The target is a peptidase inhibitor family I36 protein from Rugimonospora africana's I36 set.

Target sequence: MLRKLLMTTAVSAALLTAGAAPALAAEPAAVHPAASGGGCQPYSEGLQVCISWKTGVGLSADFYVTKWNPIASGWKGSLNIVVCPSGHTACDGPPANRTYSITSPTTHYGSITSSPGGHGTAYSVVSLYNASGGYVNAYKSPVETY

Starting binder: MLGGYDFREGMKNEEKRKRVVELIIEFVEKTDLSKSKKAKLKAARGGSMDEQLKAVHEYVMYLPEDKQKEFIRKAKEILNQ

The two are predicted to dock like this:
Amino acid sequence: MLRKLLMTTAVSAALLTAGAAPALAAEPAAVHPAASGGGCQPYSEGLQVCISWKTGVGLSADFYVTKWNPIASGWKGSLNIVVCPSGHTACDGPPANRTYSITSPTTHYGSITSSPGGHGTAYSVVSLYNASGGYVNAYKSPVETY
Amino acid sequence: MLGGYDFREGMKNEEKRKRVVELIIEFVEKTDLSKSKKAKLKAARGGSMDEQLKAVHEYVMYLPEDKQKEFIRKAKEILNQ
């Protein structure tokens, strides 16, 4: 299947709406090629949350803890991939998750992967839990288009 | 995107927290999310503050981007009253 290309044939071109994908066009209409976007989003709380598309693998997510305070030893980061297939009204694509114990103020956690078919968007999320297991907050990566 | 907004402080107020939980239930009910996942969210009505905060943050992620932005805007209105 030609993910990037589907746009070229005449009458079945009812599917040529790719160039008119308004949900993405709040920003430049740059979403008809293969996987794009992603990367890392830093947060002042000492997290950097990342997603990418890797050829032969699919979606790959990870995160960094870049400093203590408020994050401390004994906290946990639950890393998830959220997949939003095109045409769905929920982000119910194939997920991935893993929970990591945070033990150092400057370290990397991951990666985890998900291999969705078709097209859509995805992002990763880190949910933080304090040393007592209490939920603190959740932090998103940039959006990846696939 | 959800990042950067911290619901924890505002959700300490029980009345406001209950309203935000009902709001996410309303948003999620309109999606294709499975009945099992929708029922699990509704069960958070009886949860602790931490359970409800976790549920809100988890379930907002099932919403498409435009619905996430709309939910966050409305939730902020409730929490900042």

All structures and binding effects described here are predicted by computation, and none has been measured.

Problem: Binder Lys54, in helix 4, rests against target Tyr135. What does K54R do?

Solution: Predicted binding is essentially unchanged, and the starting binder remains the baseline. Arg54 only grazes target Tyr129 and Tyr135, while the backbone of binder Met1 gains a hydrogen bond to target Asn137, which may compensate.

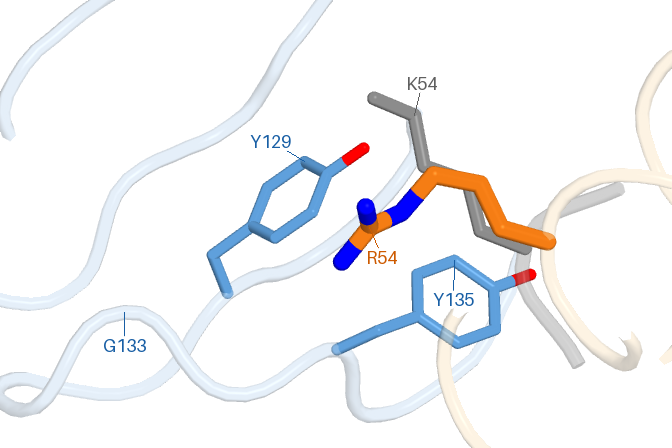
K54R near target Tyr129 and Tyr135, with the old side chain gray, the new one orange and target residues blue. These views use one predicted model apiece and draw its polar contacts as dashes; the description keeps to bonds found in a majority of the models.

Problem: Binder Arg8 hydrogen-bonds to the backbone of target Tyr135, binder Asp32 bonds to target Thr89, and binder Leu53 lies against target Tyr135. How does R8E+D32H+L53Y fare?

Solution: The calculation strongly disfavors this design, so it is dropped. No reliable pose emerges. Disturbing two target patches together may be too much, but no single edit can be blamed.

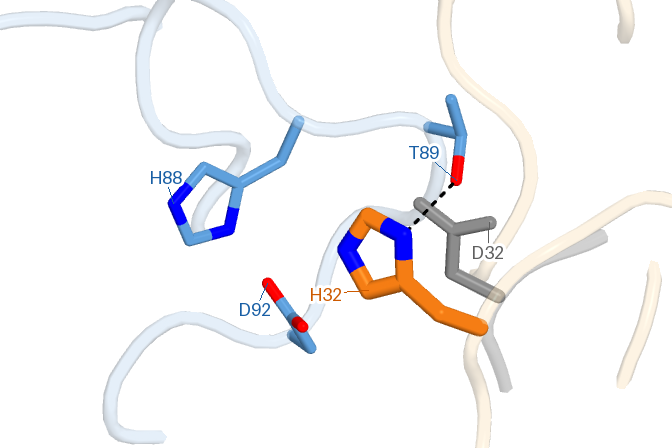
D32H beside target His88, Thr89 and Asp92.

Problem: Binder Leu53 meets target Tyr135 from helix 4. What follows from L53R?

Solution: It is predicted to improve binding and enters the baseline. Arg53 stays against target Tyr135 and adds a hydrogen bond to the backbone of target Val136. The likely advantage is a long side chain with a donor at its tip, which leucine lacks.

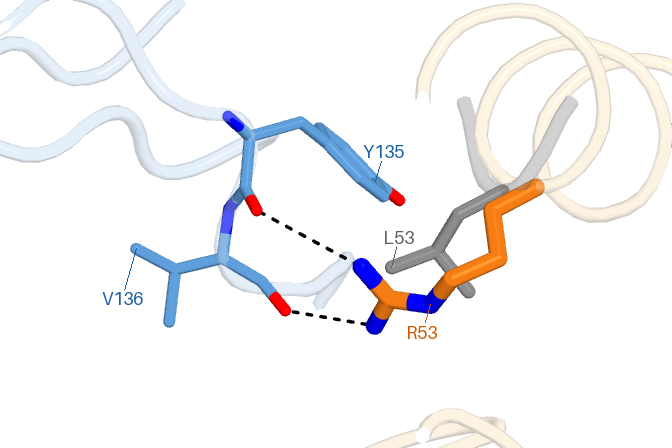
L53R with target Tyr135 and Val136.

Problem: Binder Lys30, in helix 2, has only marginal contact with target Thr89. Does K30T matter?

Solution: The edit is predicted to impair binding, so Lys30 stays. Thr30 has the same marginal contact, and the binder shifts. The contacts do not explain the loss, though threonine generally suits helices less well than lysine.

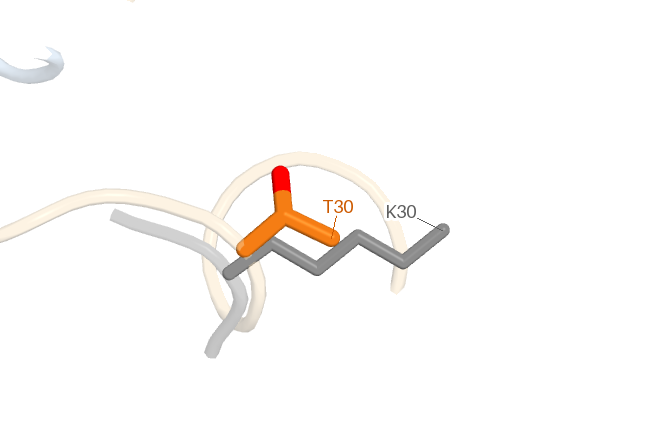
K30T, with no target residue near enough to draw.

Problem: Binder Leu63, in a loop, brushes target Cys91. What happens with L63Y?

Solution: The design is disfavored and set aside. Tyr63 skims target Thr89, Cys91 and Tyr123 in an altered pose. Binder Met1 gains contacts with target Tyr43 and Ala138, but binder Pro64 loses its packing against target Thr89. The larger ring may displace the loop.

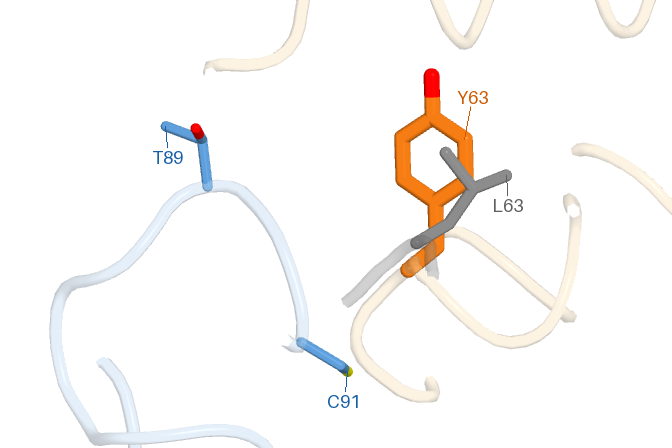
L63Y near target Thr89 and Cys91, with the old binder overlaid on the new pose.

Problem: Binder His57, in helix 4, both packs against and hydrogen-bonds to target Tyr135. What does H57N change?

Solution: The calculation shows no clear preference, and His57 stays. In a shifted pose, Asn57 bonds to target Tyr135 and Asn137 and meets Ala138, while binder Met1 engages target Tyr43 and Ala138. These gains may just balance the lost ring packing.

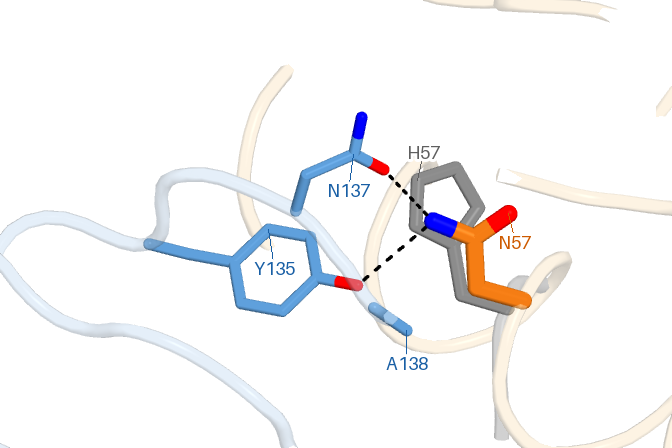
H57N among target Tyr135, Asn137 and Ala138.

Problem: Binder Gly3, in the N-terminal loop, bonds through its backbone to target Glu45 and Asn137. How does G3L compare?

Solution: Favored by the calculation, it becomes the baseline. Leu3 trades those bonds for packing against target Ala138. The binder moves, with its Asp32 gaining contacts to target His88 and Thr89, its Arg53 losing the bond to target Val136, and its Lys54 no longer packed against target Tyr135. The benefit may come from nonpolar contact, the new pose, or both.

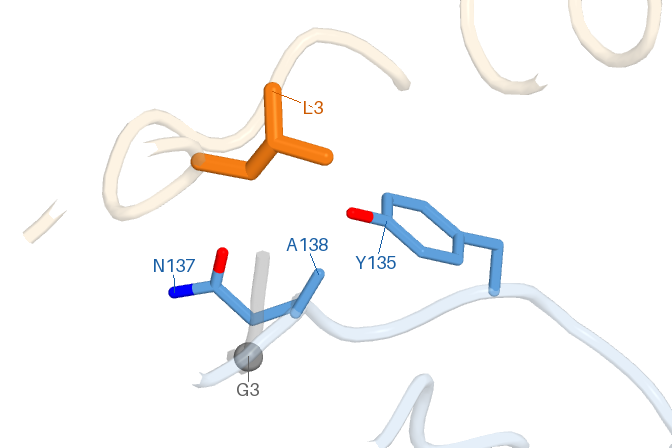
G3L near target Asn137 and Ala138, with the old binder overlaid on the new pose.

Problem: Binder Leu2 touches target Lys140, binder Asp32 engages target His88 through Ala90, and binder His57 contacts target Ser127 and Tyr135. What comes of L2W+D32L+H57Y?

Solution: It is predicted to impair binding greatly and is discarded. The binder cannot be placed with confidence. Leucine cannot make aspartate's side-chain hydrogen bonds, and the larger rings may crowd the interface, but these effects are not separated.

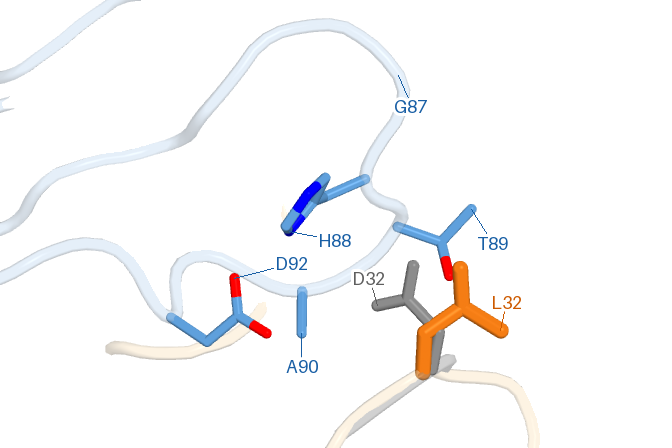
D32L near target His88, Thr89 and Asp92, with the variant overlaid on the earlier pose.

Problem: Binder Leu63 still lies in faint contact with target Cys91. What about L63E?

Solution: This design is strongly disfavored, and the baseline stands. Glu63 makes only glancing contacts. As the pose moves, binder Arg53 and Lys54 regain contacts, but binder Thr31 and Asp32 lose packing along target His88 through Ala90. Since tyrosine is also disfavored here, leucine may help set the binder's local shape.

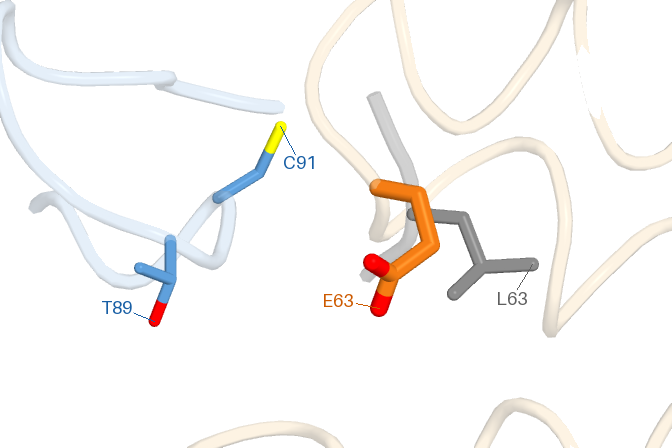
L63E beside target Thr89 and Cys91.

Problem: Binder Leu3 and Arg8 lie against target Ala138 and Tyr135, respectively, and binder Asp32 holds the target's Thr89 loop. What does L3Q+R8N+D32N do?

Solution: The combination is predicted to impair binding and is not kept. Gln3 meets target Tyr43 and Tyr139 in a changed pose, Asn8 hardly reaches target Asn137, and Asn32 retains only a bond to target Thr89. Reduced contact with that loop may contribute.

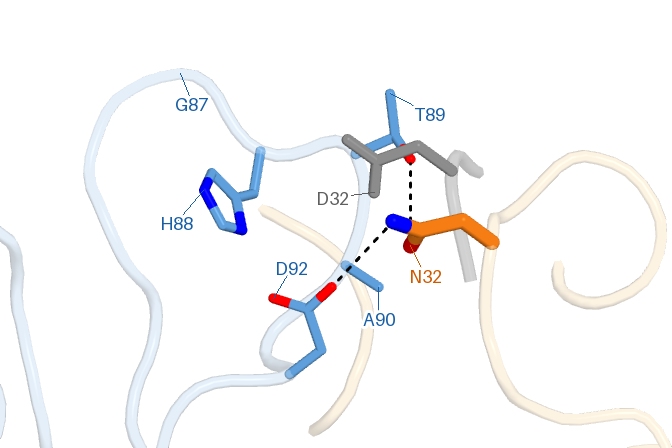
D32N with target His88, Thr89, Ala90 and Asp92.

Problem: Binder Tyr5 has no stable target contact, binder Asp32 holds the target's Thr89 loop near the like-charged Asp92, and binder Tyr62 bonds backbone to backbone with target Cys91. How does Y5F+D32Q+Y62N fare?

Solution: The calculation favors it, and all three edits enter the baseline. Gln32 hydrogen-bonds to target His88, Thr89 and Asp92, while Phe5 stays unengaged and Asn62 keeps the backbone bond. The pose shifts, and binder Arg53 and Lys54 gain bonds to target Val136 and Tyr129, respectively. Replacing charge repulsion with a hydrogen bond is a plausible reason, though D32Q is not tested alone.

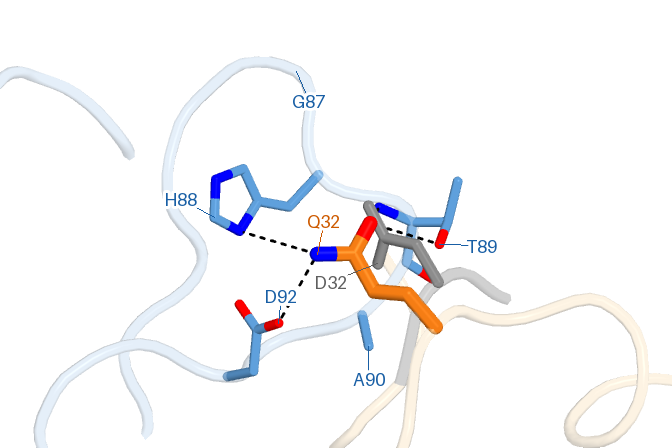
D32Q with target His88, Thr89 and Asp92.

Problem: Binder Phe5 has no lasting target partner, binder Arg53 engages target Tyr135 and Val136, and binder Asn62 bonds to target Cys91. What follows from F5M+R53Y+N62W?

Solution: This design is predicted to improve binding and becomes the baseline. The edited positions keep the same contacts, with Tyr53 supplying both packing and a hydrogen bond. Binder Met1 and Leu2 gain packing along target Asn137, Ala138 and Lys140, while binder Lys54 and His57 lose bonds to target Tyr129 and Tyr135. The N-terminal packing may help, but the contacts single out no edit.

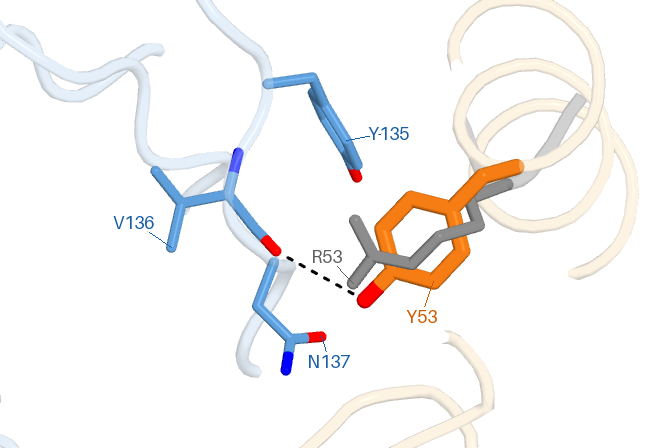
R53Y beside target Tyr135, Val136 and Asn137.

Problem: Binder Thr31 rests on target Thr89, and binder Tyr53 and Lys54 together cover target Tyr129, Tyr135 and Val136. What happens with T31S+Y53N+K54N?

Solution: The calculation disfavors it by a wide margin, leaving the baseline in place. Ser31 only brushes target Thr89 and Ala90, and neither asparagine holds a stable target contact. The shorter side chains probably cannot reach far enough.

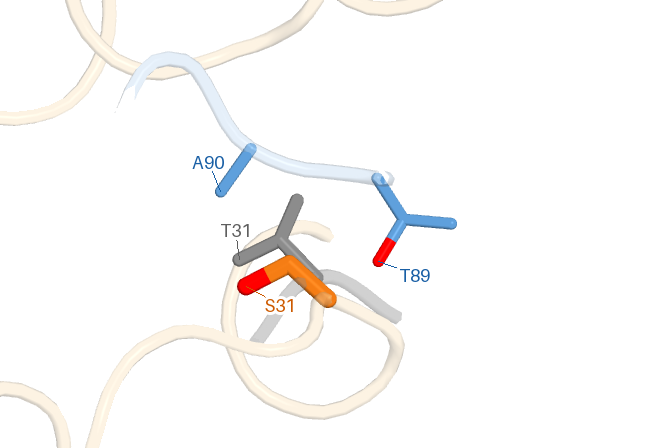
T31S near target Thr89 and Ala90.

Problem: Binder Gln32 hydrogen-bonds to target His88, Thr89 and the acidic Asp92. What does Q32K do?

Solution: It is predicted to impair binding, so Gln32 stays. Lys32 keeps only the bond from its backbone to target Thr89 and forms no salt bridge with target Asp92. This site seems to suit glutamine's reach and its ability to both donate and accept hydrogen bonds.

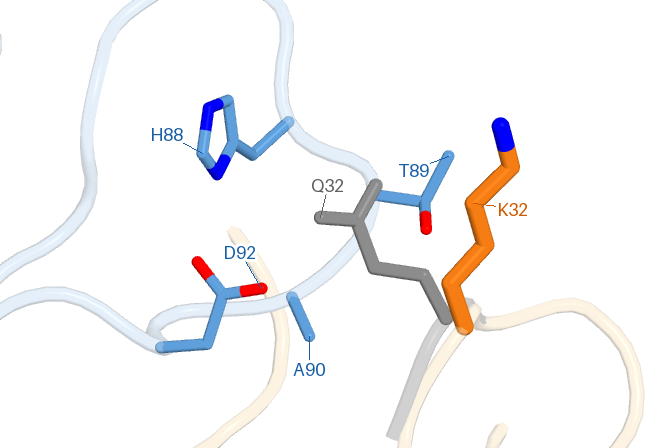
Q32K with target His88, Thr89 and Asp92.

Problem: Binder Met1 and Leu2 lie along the target strand from Asn137 to Lys140, and binder His57 contacts target Tyr135 and Asn137. How does M1L+L2Y+H57F compare?

Solution: The design is heavily disfavored and dropped. No dependable pose is found, so the cause is uncertain. Phenylalanine cannot reproduce histidine's side-chain hydrogen bond, and the new N-terminus may fit the strand poorly.

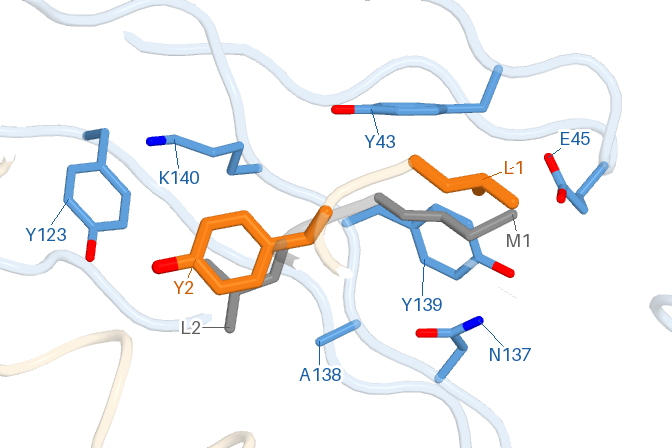
M1L+L2Y near target Asn137 through Lys140, with the variant overlaid on the earlier pose.

Problem: Binder Met1 touches target Asn137 and Tyr139, while binder Arg8 and Trp62 bond to the backbones of target Tyr135 and Cys91, respectively. What comes of M1I+R8A+W62N?

Solution: It is predicted to impair binding severely and is not kept. Ile1 preserves the packing and Asn62 the backbone bond, but Ala8 has no stable contact. Binder Thr31 and Gln32 also lose contacts with target Thr89 and His88. Both the missing arginine and the looser loop may contribute.

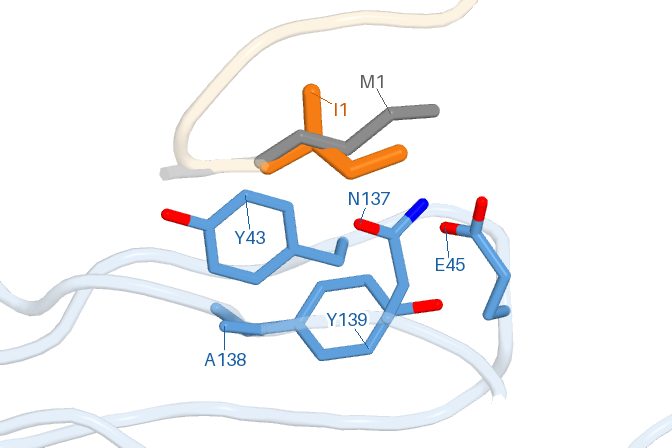
M1I near target Tyr43, Asn137 and Tyr139.

The best design overall carries G3L+Y5M+D32Q+L53Y+Y62W. The calculation strongly favors it over the start and models its interface with confidence.

Final binder: MLLGMDFREGMKNEEKRKRVVELIIEFVEKTQLSKSKKAKLKAARGGSMDEQYKAVHEYVMWLPEDKQKEFIRKAKEILNQ

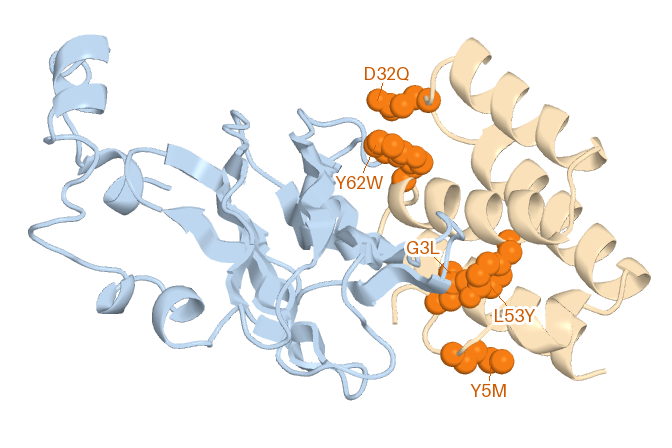
The final complex, with the target pale blue, the binder pale orange and side chains that differ from the start as orange spheres.

The predictions favor a binder that holds both the target's His88 to Asp92 loop and its Tyr135 to Lys140 stretch. At the loop, they prefer a long, neutral amide at binder position 32, supported by packing from binder Thr31, Leu33 and Pro64 and a backbone bond from position 62. Binder Met61 and Gln68, never edited, add contacts around target Tyr123.

Along the other stretch, they favor arginine or tyrosine at binder position 53, able to lie against target Tyr135 while bonding to the backbone of target Val136. Binder positions 8 and 54 appear to need long side chains, and position 57 a compact one that can hydrogen-bond, such as histidine or asparagine. Binder Met1 and Leu2 line the target strand, and leucine is preferred to glycine at position 3.

The calculation argues against lysine at binder position 32, threonine at 30, and tyrosine or glutamate at 63. Less certainly, because those edits come in groups, it also argues against shortening the binder side chains that surround target Tyr135.